# Antibody replacements against a KaiB domain-containing protein

The target is a KaiB domain-containing protein: MDQHEPEGFEESLGNSAQDIYILRLYITGMTPNSKRAVENVKQICEQYLPGRYELEVIDIYQQPTLAQQEQIIAAPTLIKKLPGPLRRLIGDMSNTEKVLIGLDLKSK

Starting antibody Fv, with heavy (H:) and light (L:) chains each numbered sequentially: VH: EVQLVQSGAEVKKPGASVKVSCKASGYTFTYFNIHWVRQAPGQGLEWIGYINPFLGSATYRRKFQGRVTMTADTSTSTVYMELSSLRSEDTAVYYCARRGPDPDNITHFAYWGQGTLVTVSS VL: DVQVTQSPSSLSASVGDRVTITCRSSQSLLSNYGLNLLSWYLHKPGKAPQLLIYEASNRASGVPDRFSGSGSGTDFTLTISSLQPEDFATYYCQQGYPNTRTFGQGTKVEIK

Folding the sequences together gives this model.
Amino acid sequence: MDQHEPEGFEESLGNSAQDIYILRLYITGMTPNSKRAVENVKQICEQYLPGRYELEVIDIYQQPTLAQQEQIIAAPTLIKKLPGPLRRLIGDMSNTEKVLIGLDLKSK
Amino acid sequence: EVQLVQSGAEVKKPGASVKVSCKASGYTFTYFNIHWVRQAPGQGLEWIGYINPFLGSATYRRKFQGRVTMTADTSTSTVYMELSSLRSEDTAVYYCARRGPDPDNITHFAYWGQGTLVTVSS
Amino acid sequence: DVQVTQSPSSLSASVGDRVTITCRSSQSLLSNYGLNLLSWYLHKPGKAPQLLIYEASNRASGVPDRFSGSGSGTDFTLTISSLQPEDFATYYCQQGYPNTRTFGQGTKVEIK
Repeated sequence: MDQHEPEGFEESLGNSAQDIYILRLYITGMTPNSKRAVENVKQICEQYLPGRYELEVIDIYQQPTLAQQEQIIAAPTLIKKLPGPLRRLIGDMSNTEKVLIGLDLKSK
Repeated sequence: EVQLVQSGAEVKKPGASVKVSCKASGYTFTYFNIHWVRQAPGQGLEWIGYINPFLGSATYRRKFQGRVTMTADTSTSTVYMELSSLRSEDTAVYYCARRGPDPDNITHFAYWGQGTLVTVSS
Repeated sequence: DVQVTQSPSSLSASVGDRVTITCRSSQSLLSNYGLNLLSWYLHKPGKAPQLLIYEASNRASGVPDRFSGSGSGTDFTLTISSLQPEDFATYYCQQGYPNTRTFGQGTKVEIK
């Protein structure tokens, strides 16, 4: 059974509708893995967090000091800075359900 | 240090378009969103939207949806805001702005361009 | 949109006076992670706005100690403990919702 795009997905299934999501995606150049992560994160945010997020994309290629400061051990890494608690997701973000659980938008 | 330098004043007729530039320096351009805020004469500050210069994608306040377009040129570290179908109410000083360095505090504007006066008159 | 309203709209004061300005929000600005999404700015004609306070009470870099912010939820106050000549300006509060960011109408502080 094909699942339709969740038009009108209810915010009440996760965090409060008033929460502002502050997200950072760390990549190491525009590798195929990084490109997938950028597109997947953008798509998930627009579908599940419309009007409720700000995303910054940081290319840490040849920036080891910044990677160390932010404790980035792999790329791509998606960080939810807010709302708390801090969450880190590693990989290309291709599994939407795992990303939603990892962002506290869906219960385990 | 972080600087945002905007293009000069513009005078336009109703129905025309205006394109204001904001050149950034002193930081890695693609790491931070650039916001636009305006102030009409005798009025307060009004937020317009922002652009993510890494993605080239923008978010606009609903009031401006359909009339505003933001673009970024990473080769020159410059953001552009174009406002079309100008009306006399669009007469204002237009500012570009960026958040401060604290990564946990993205909702304020610590760095501002010098402003660009756009006058719309017949 | 979240609305923020300042009081008073204007005031007259002398150098050395203590000034307080209030900002009321139509909704609570206290996020469920404990941050009040409210900022204060100083604005002079012909100049860009200057950030004074963020997250209700944190002074921005380079802002003198005479500026302080307080409050939580829906009610916020900016205090200038001893006005200086450079402080005659218009002050704005701003709520920090990313897609609907809204400024108060402003409070003009004039020399008496």

All structures here, and every verdict on whether a change helps, harms or maintains binding, are computed rather than measured.

## Design 1

What happens on changing H:Arg99 to Tyr and L:Leu37 to Ser?

Result: The design ranks far worse than the start. H:Arg99, in CDR-H3, forms a salt bridge with the target's Glu56 (target residues carry no prefix), while L:Leu37 has no consistent contact. The variant cannot be placed reliably, so the lost bridge is only a possible cause.

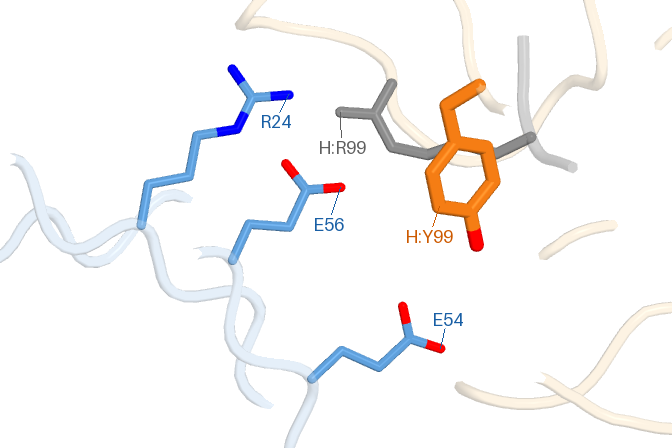
H:Arg99 to Tyr, with the old side chain gray, the new one orange, and target Arg24, Glu54 and Glu56 blue. Throughout, dashed lines are the polar contacts of just the one model drawn; the text follows the consensus of the predictions, so the two can differ.

## Design 2

How do L:Pro98 to Thr and L:Asn99 to Val fare in CDR-L3?

Result: Far superior by the score, this becomes the current lead. Position L:98 moves from Ile20 and Glu54 to Gln18. Valine trades a hydrogen bond to Gly51's backbone for packing against Ile20, Gly51, Arg52 and Tyr53. This patch may suit a compact nonpolar group, though neither replacement is tested alone.

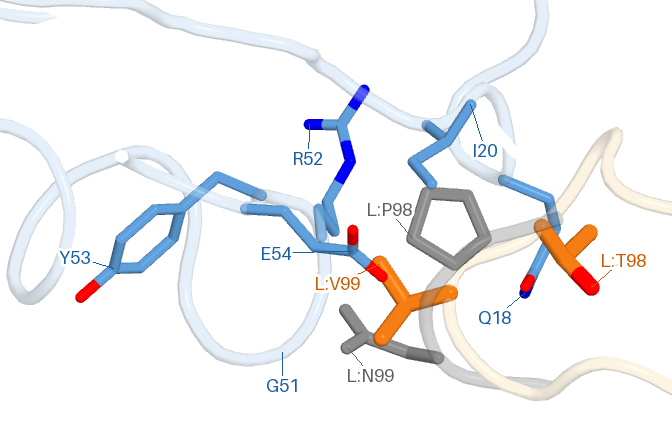
L:Pro98 to Thr and L:Asn99 to Val near Gln18, Ile20 and Tyr53, with the old binder overlaid on the new pose.

## Design 3

What follows from H:Phe54 to Leu with L:Thr98 to Phe?

Result: The modelled interface deteriorates sharply. In CDR-H2, H:Phe54 reaches Val38 and Val57, but the smaller leucine keeps only Val57. Position L:98 still meets Gln18, while H:Asp104 loses its salt bridge to Lys81. Either replacement could be responsible.

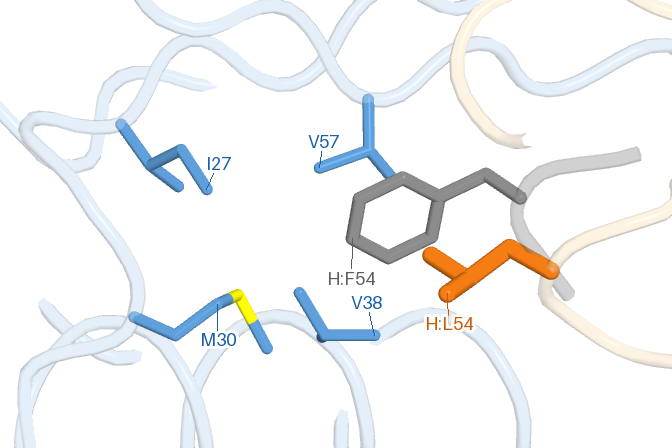
H:Phe54 to Leu among Ile27, Met30, Val38 and Val57.

## Design 4

What does H:Arg99 to Leu do alone?

Result: It ranks far worse than the current lead. Leucine removes a positive charge from beside Arg24, but gives up the Glu56 salt bridge and only grazes Glu54. This acidic spot probably needs a polar partner.

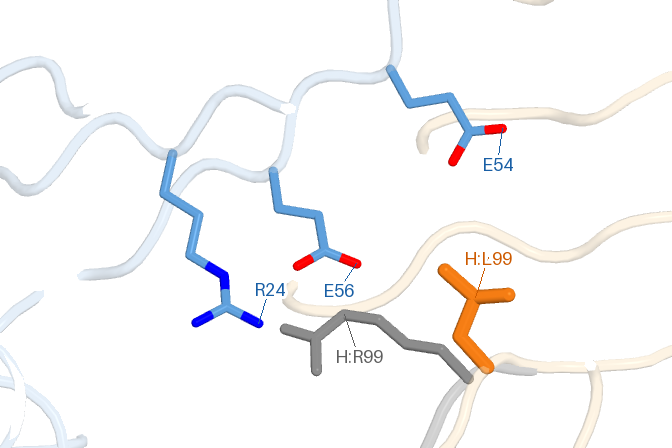
H:Arg99 to Leu beside Arg24, Glu54 and Glu56.

## Design 5

How does CDR-H1 respond to H:Tyr31 to His and H:Phe32 to Tyr?

Result: The modelled interface improves, and both replacements join the current lead. Histidine keeps the contacts with Ile58, Asp59 and Gln63 and adds a hydrogen bond to Gln63. H:Tyr32 brushes Gln63 as well as Glu56. Together they may match this polar edge better.

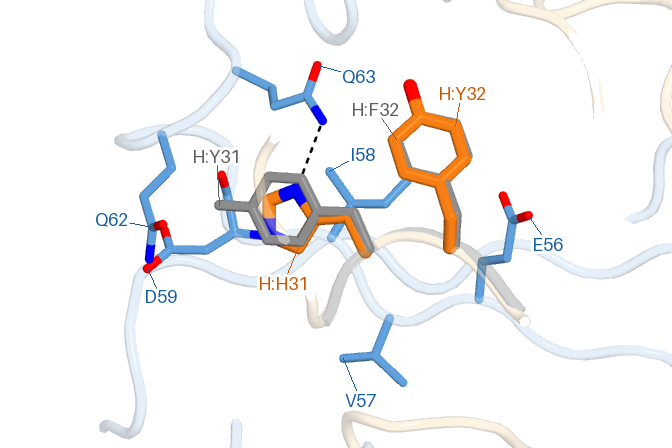
H:Tyr31 to His and H:Phe32 to Tyr near Glu56, Ile58, Asp59 and Gln63.

## Design 6

What comes of H:Phe54 to Gly with H:Arg99 to Trp?

Result: The pair is far inferior by the score, and no dependable pose emerges. Glycine has no side chain to lay against Ile27, Met30, Val38 and Val57, and tryptophan cannot form the Glu56 salt bridge. Both losses plausibly matter.

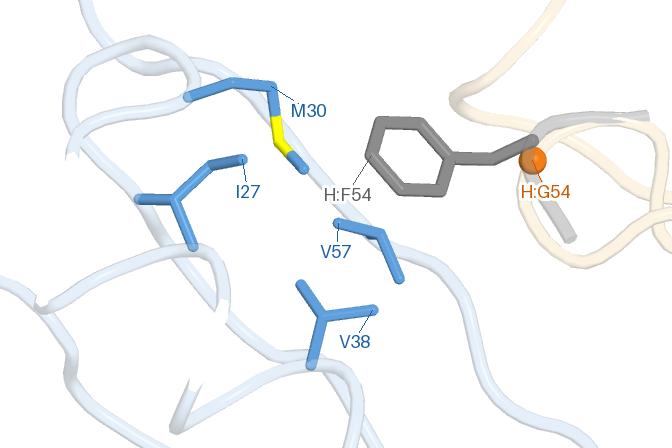
H:Phe54 to Gly, overlaid on the earlier pose, with Ile27, Met30, Val38 and Val57.

## Design 7

Where do L:Asn32 to Asp and L:Val99 to Trp rank?

Result: They rank far worse than the current lead. Aspartate loses hydrogen bonds to Asn15 and the Gly84 backbone. Tryptophan reaches Glu5 but leaves Tyr53, and the backbone bond between L:Tyr97 and Ile20 disappears, perhaps because the bulky ring displaces the loop.

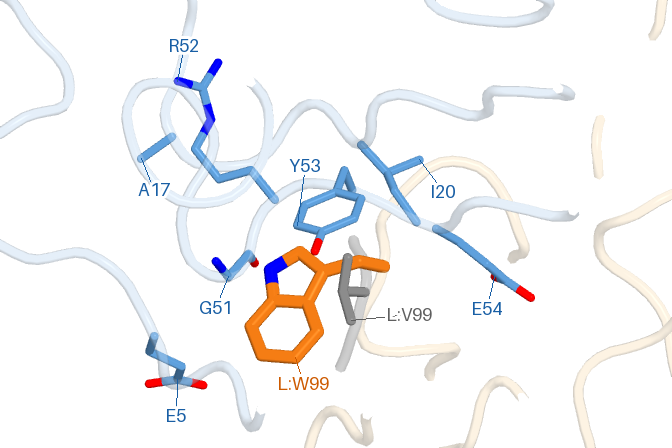
L:Val99 to Trp among Glu5, Ile20, Gly51, Arg52 and Tyr53.

## Design 8

What is the effect of L:Tyr33 to Asn in CDR-L1?

Result: The design ranks better and becomes the current lead. Tyrosine rests on Gly84 and Pro85, whereas asparagine only skims Lys81, Leu82 and Gly84. A possible repulsion between H:Asp104 and Glu70 also disappears, but the contacts do not clearly explain the gain.

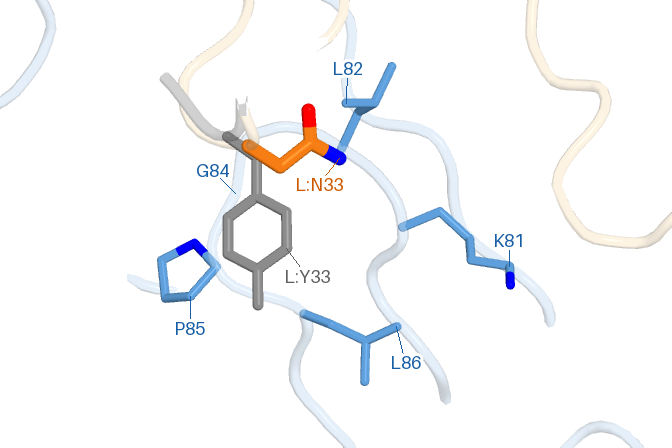
L:Tyr33 to Asn beside Lys81, Leu82, Gly84 and Pro85.

## Design 9

How does H:Arg99 to His compare?

Result: It ranks about the same, so the current lead keeps arginine. Histidine lies against Glu56 and replaces the salt bridge with a hydrogen bond. Set beside leucine's outcome, this suggests that a polar link matters more than a full charge.

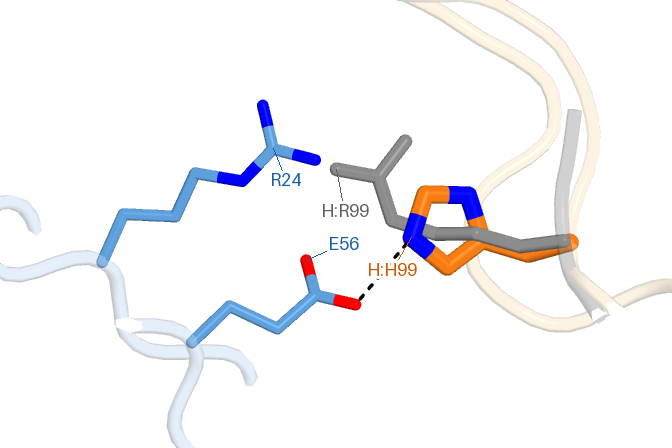
H:Arg99 to His with Arg24 and Glu56.

## Design 10

What if H:Asn33 to Asp accompanies L:Thr98 to Leu?

Result: The design is far inferior by the score, and its placement is uncertain. In the current lead, H:Asn33 hydrogen-bonds with the target's Leu55 backbone and Glu56, while L:Thr98 meets Gln18. Aspartate may be repelled by Glu56, although its effect is not isolated.

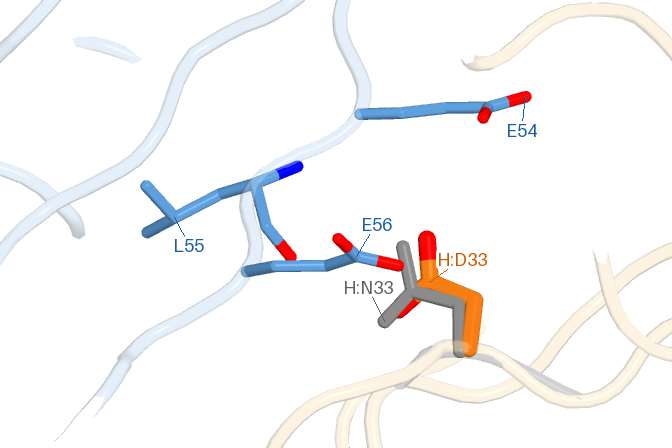
H:Asn33 to Asp, overlaid on the earlier pose, with target Glu54, Leu55 and Glu56.

## Design 11

What do H:Asn52 to Arg and L:Gln27 to Asp bring?

Result: The ranking hardly moves, and neither is kept. Arginine exchanges a hydrogen bond to the target's Leu55 backbone for a Glu46 salt bridge and a hydrogen bond to Tyr53, possibly an even trade. Position L:27 loses only a faint contact with Ser16.

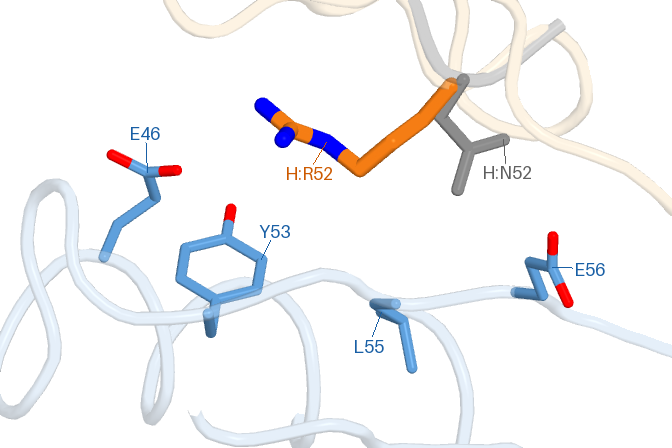
H:Asn52 to Arg near target Glu46, Tyr53 and Leu55.

## Design 12

How does H:Asn33 to Lys fare?

Result: The modelled interface deteriorates. Lysine gains salt bridges to Glu54 and Glu56, but asparagine's hydrogen bonds vanish and H:Thr107 leaves Ile20 and Ile22. A short, neutral side chain seems to fit this strand better than a long, charged one.

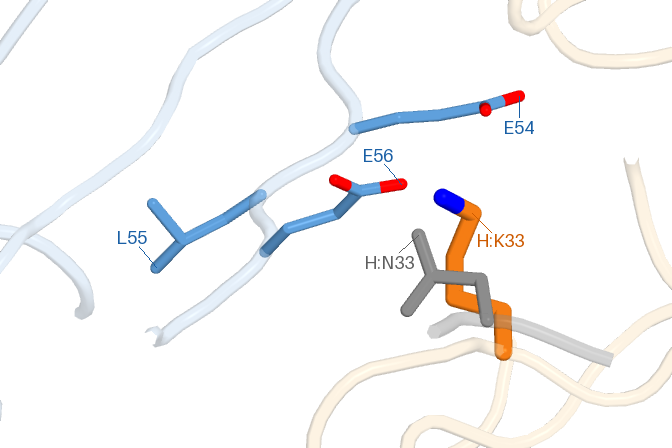
H:Asn33 to Lys against target Glu54, Leu55 and Glu56.

## Design 13

What happens with H:Arg99 to Leu plus L:Arg101 to Glu?

Result: This ranks far worse and yields no trustworthy pose. The arginines form salt bridges with Glu56 and Glu54 respectively, and glutamate would probably repel Glu54. Leucine alone is already very costly, so glutamate's share is unknown.

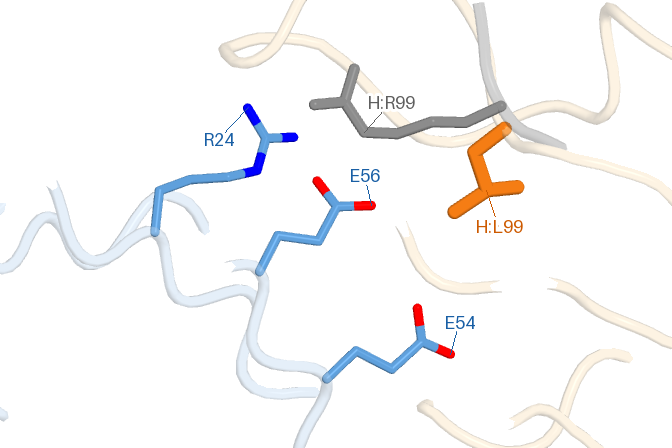
H:Arg99 to Leu, overlaid on the earlier pose, with Arg24, Glu54 and Glu56.

## Design 14

How do H:Tyr32 to His and L:Val99 to Lys compare?

Result: They are roughly level by the score, and the current lead stands. Lysine holds Ile20 and Gly51 but loses Arg52 and Tyr53. Histidine sits more firmly on Glu56, and new salt bridges join H:Arg99 to Glu54 and H:Asp102 to Arg24, perhaps compensating.

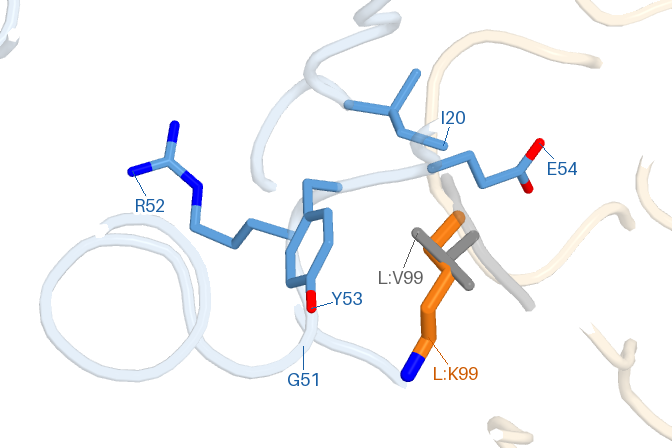
L:Val99 to Lys near Ile20, Gly51, Arg52 and Tyr53.

## Design 15

What about L:Val99 to Arg by itself?

Result: The modelled interface deteriorates greatly. Arginine bonds to Gly51's backbone but, like lysine, loses Arg52 and Tyr53. Here the extra salt bridges are absent and H:Asn33 also loses its hydrogen bonds, which may explain the difference.

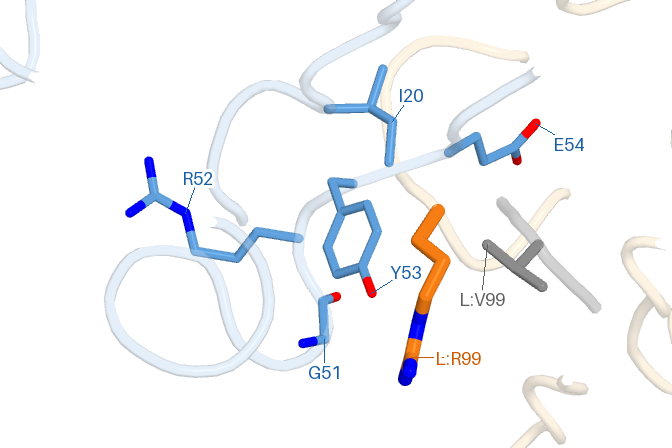
L:Val99 to Arg near Ile20, Gly51, Arg52 and Tyr53.

## Design 16

What follows from H:His31 to Trp with L:Asn33 to Tyr?

Result: The pair is far inferior to the current lead by the score. Tryptophan reaches Leu66 but forfeits the hydrogen bond to Asp59's backbone. Tyrosine returns to Gly84 and Pro85, undoing an earlier favorable replacement, so both may contribute.

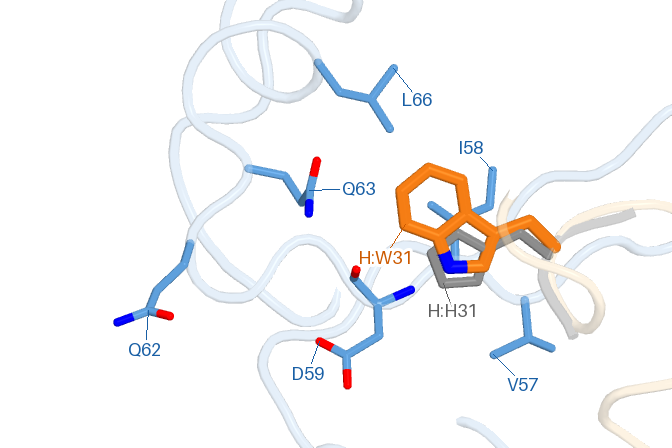
H:His31 to Trp among Ile58, Asp59, Gln63 and Leu66.

## Design 17

What does H:Thr28 to Leu do?

Result: The ranking is essentially unchanged, and threonine stays. Leucine lies against Gln62 and Gln63, which threonine only brushes, while H:Asn33 loses its bond to Glu56. Nonpolar contact with these polar residues apparently offers little.

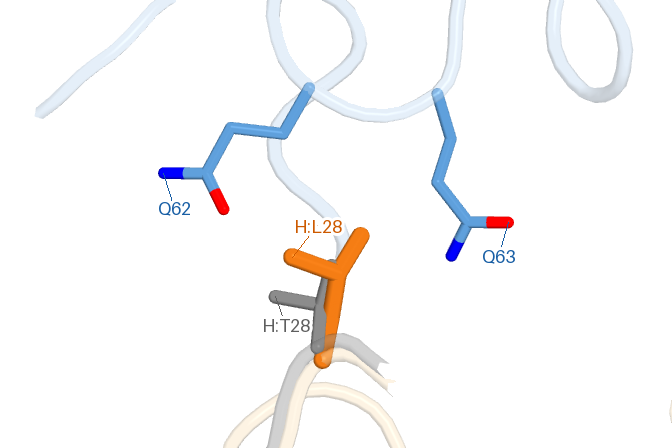
H:Thr28 to Leu beside Gln62 and Gln63.

## What this target wants from a binder

Design 8 is the best overall, ranking far better than the start, with a confidently predicted interface. It carries H:Tyr31 to His, H:Phe32 to Tyr, L:Tyr33 to Asn, L:Pro98 to Thr and L:Asn99 to Val.

Its sequence is: VH: EVQLVQSGAEVKKPGASVKVSCKASGYTFTHYNIHWVRQAPGQGLEWIGYINPFLGSATYRRKFQGRVTMTADTSTSTVYMELSSLRSEDTAVYYCARRGPDPDNITHFAYWGQGTLVTVSS VL: DVQVTQSPSSLSASVGDRVTITCRSSQSLLSNNGLNLLSWYLHKPGKAPQLLIYEASNRASGVPDRFSGSGSGTDFTLTISSLQPEDFATYYCQQGYTVTRTFGQGTKVEIK

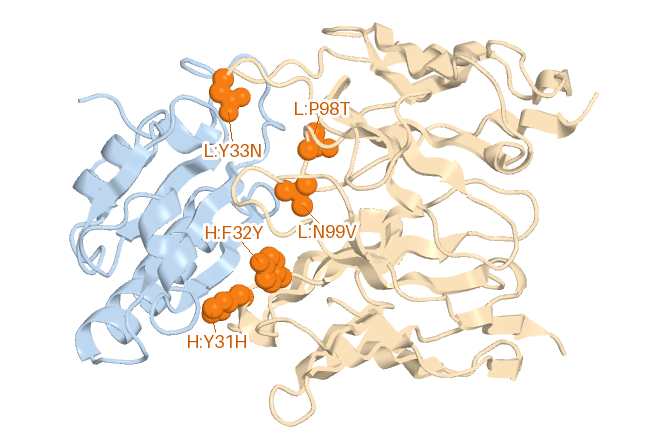
The whole final complex, with the target pale blue, the binder pale orange and side chains that differ from the start as orange spheres.

The predictions favor polar partners along the target strand from Glu54 to Glu56: arginine or histidine at H:99, a short neutral amide at H:33, and probably arginine at L:101. Position H:52 appears to accept asparagine or arginine.

Around this centre, they favor an aromatic ring at H:54 against Ile27, Met30, Val38 and Val57, and compact valine at L:99, paired with L:Thr98, against Ile20 and Gly51 to Tyr53. At the edges, they prefer H:His31 with H:Tyr32 near Gln63, and asparagine over tyrosine at L:33.

They disfavor leucine at H:99, lysine at H:33 and arginine at L:99. Paired replacements also caution, less directly, against shrinking H:54, placing acids near Glu54 and Glu56, and adding bulky rings at H:31, H:99, L:98 or L:99. Extra contacts, even salt bridges, need not raise predicted affinity when they displace existing hydrogen bonds and packing.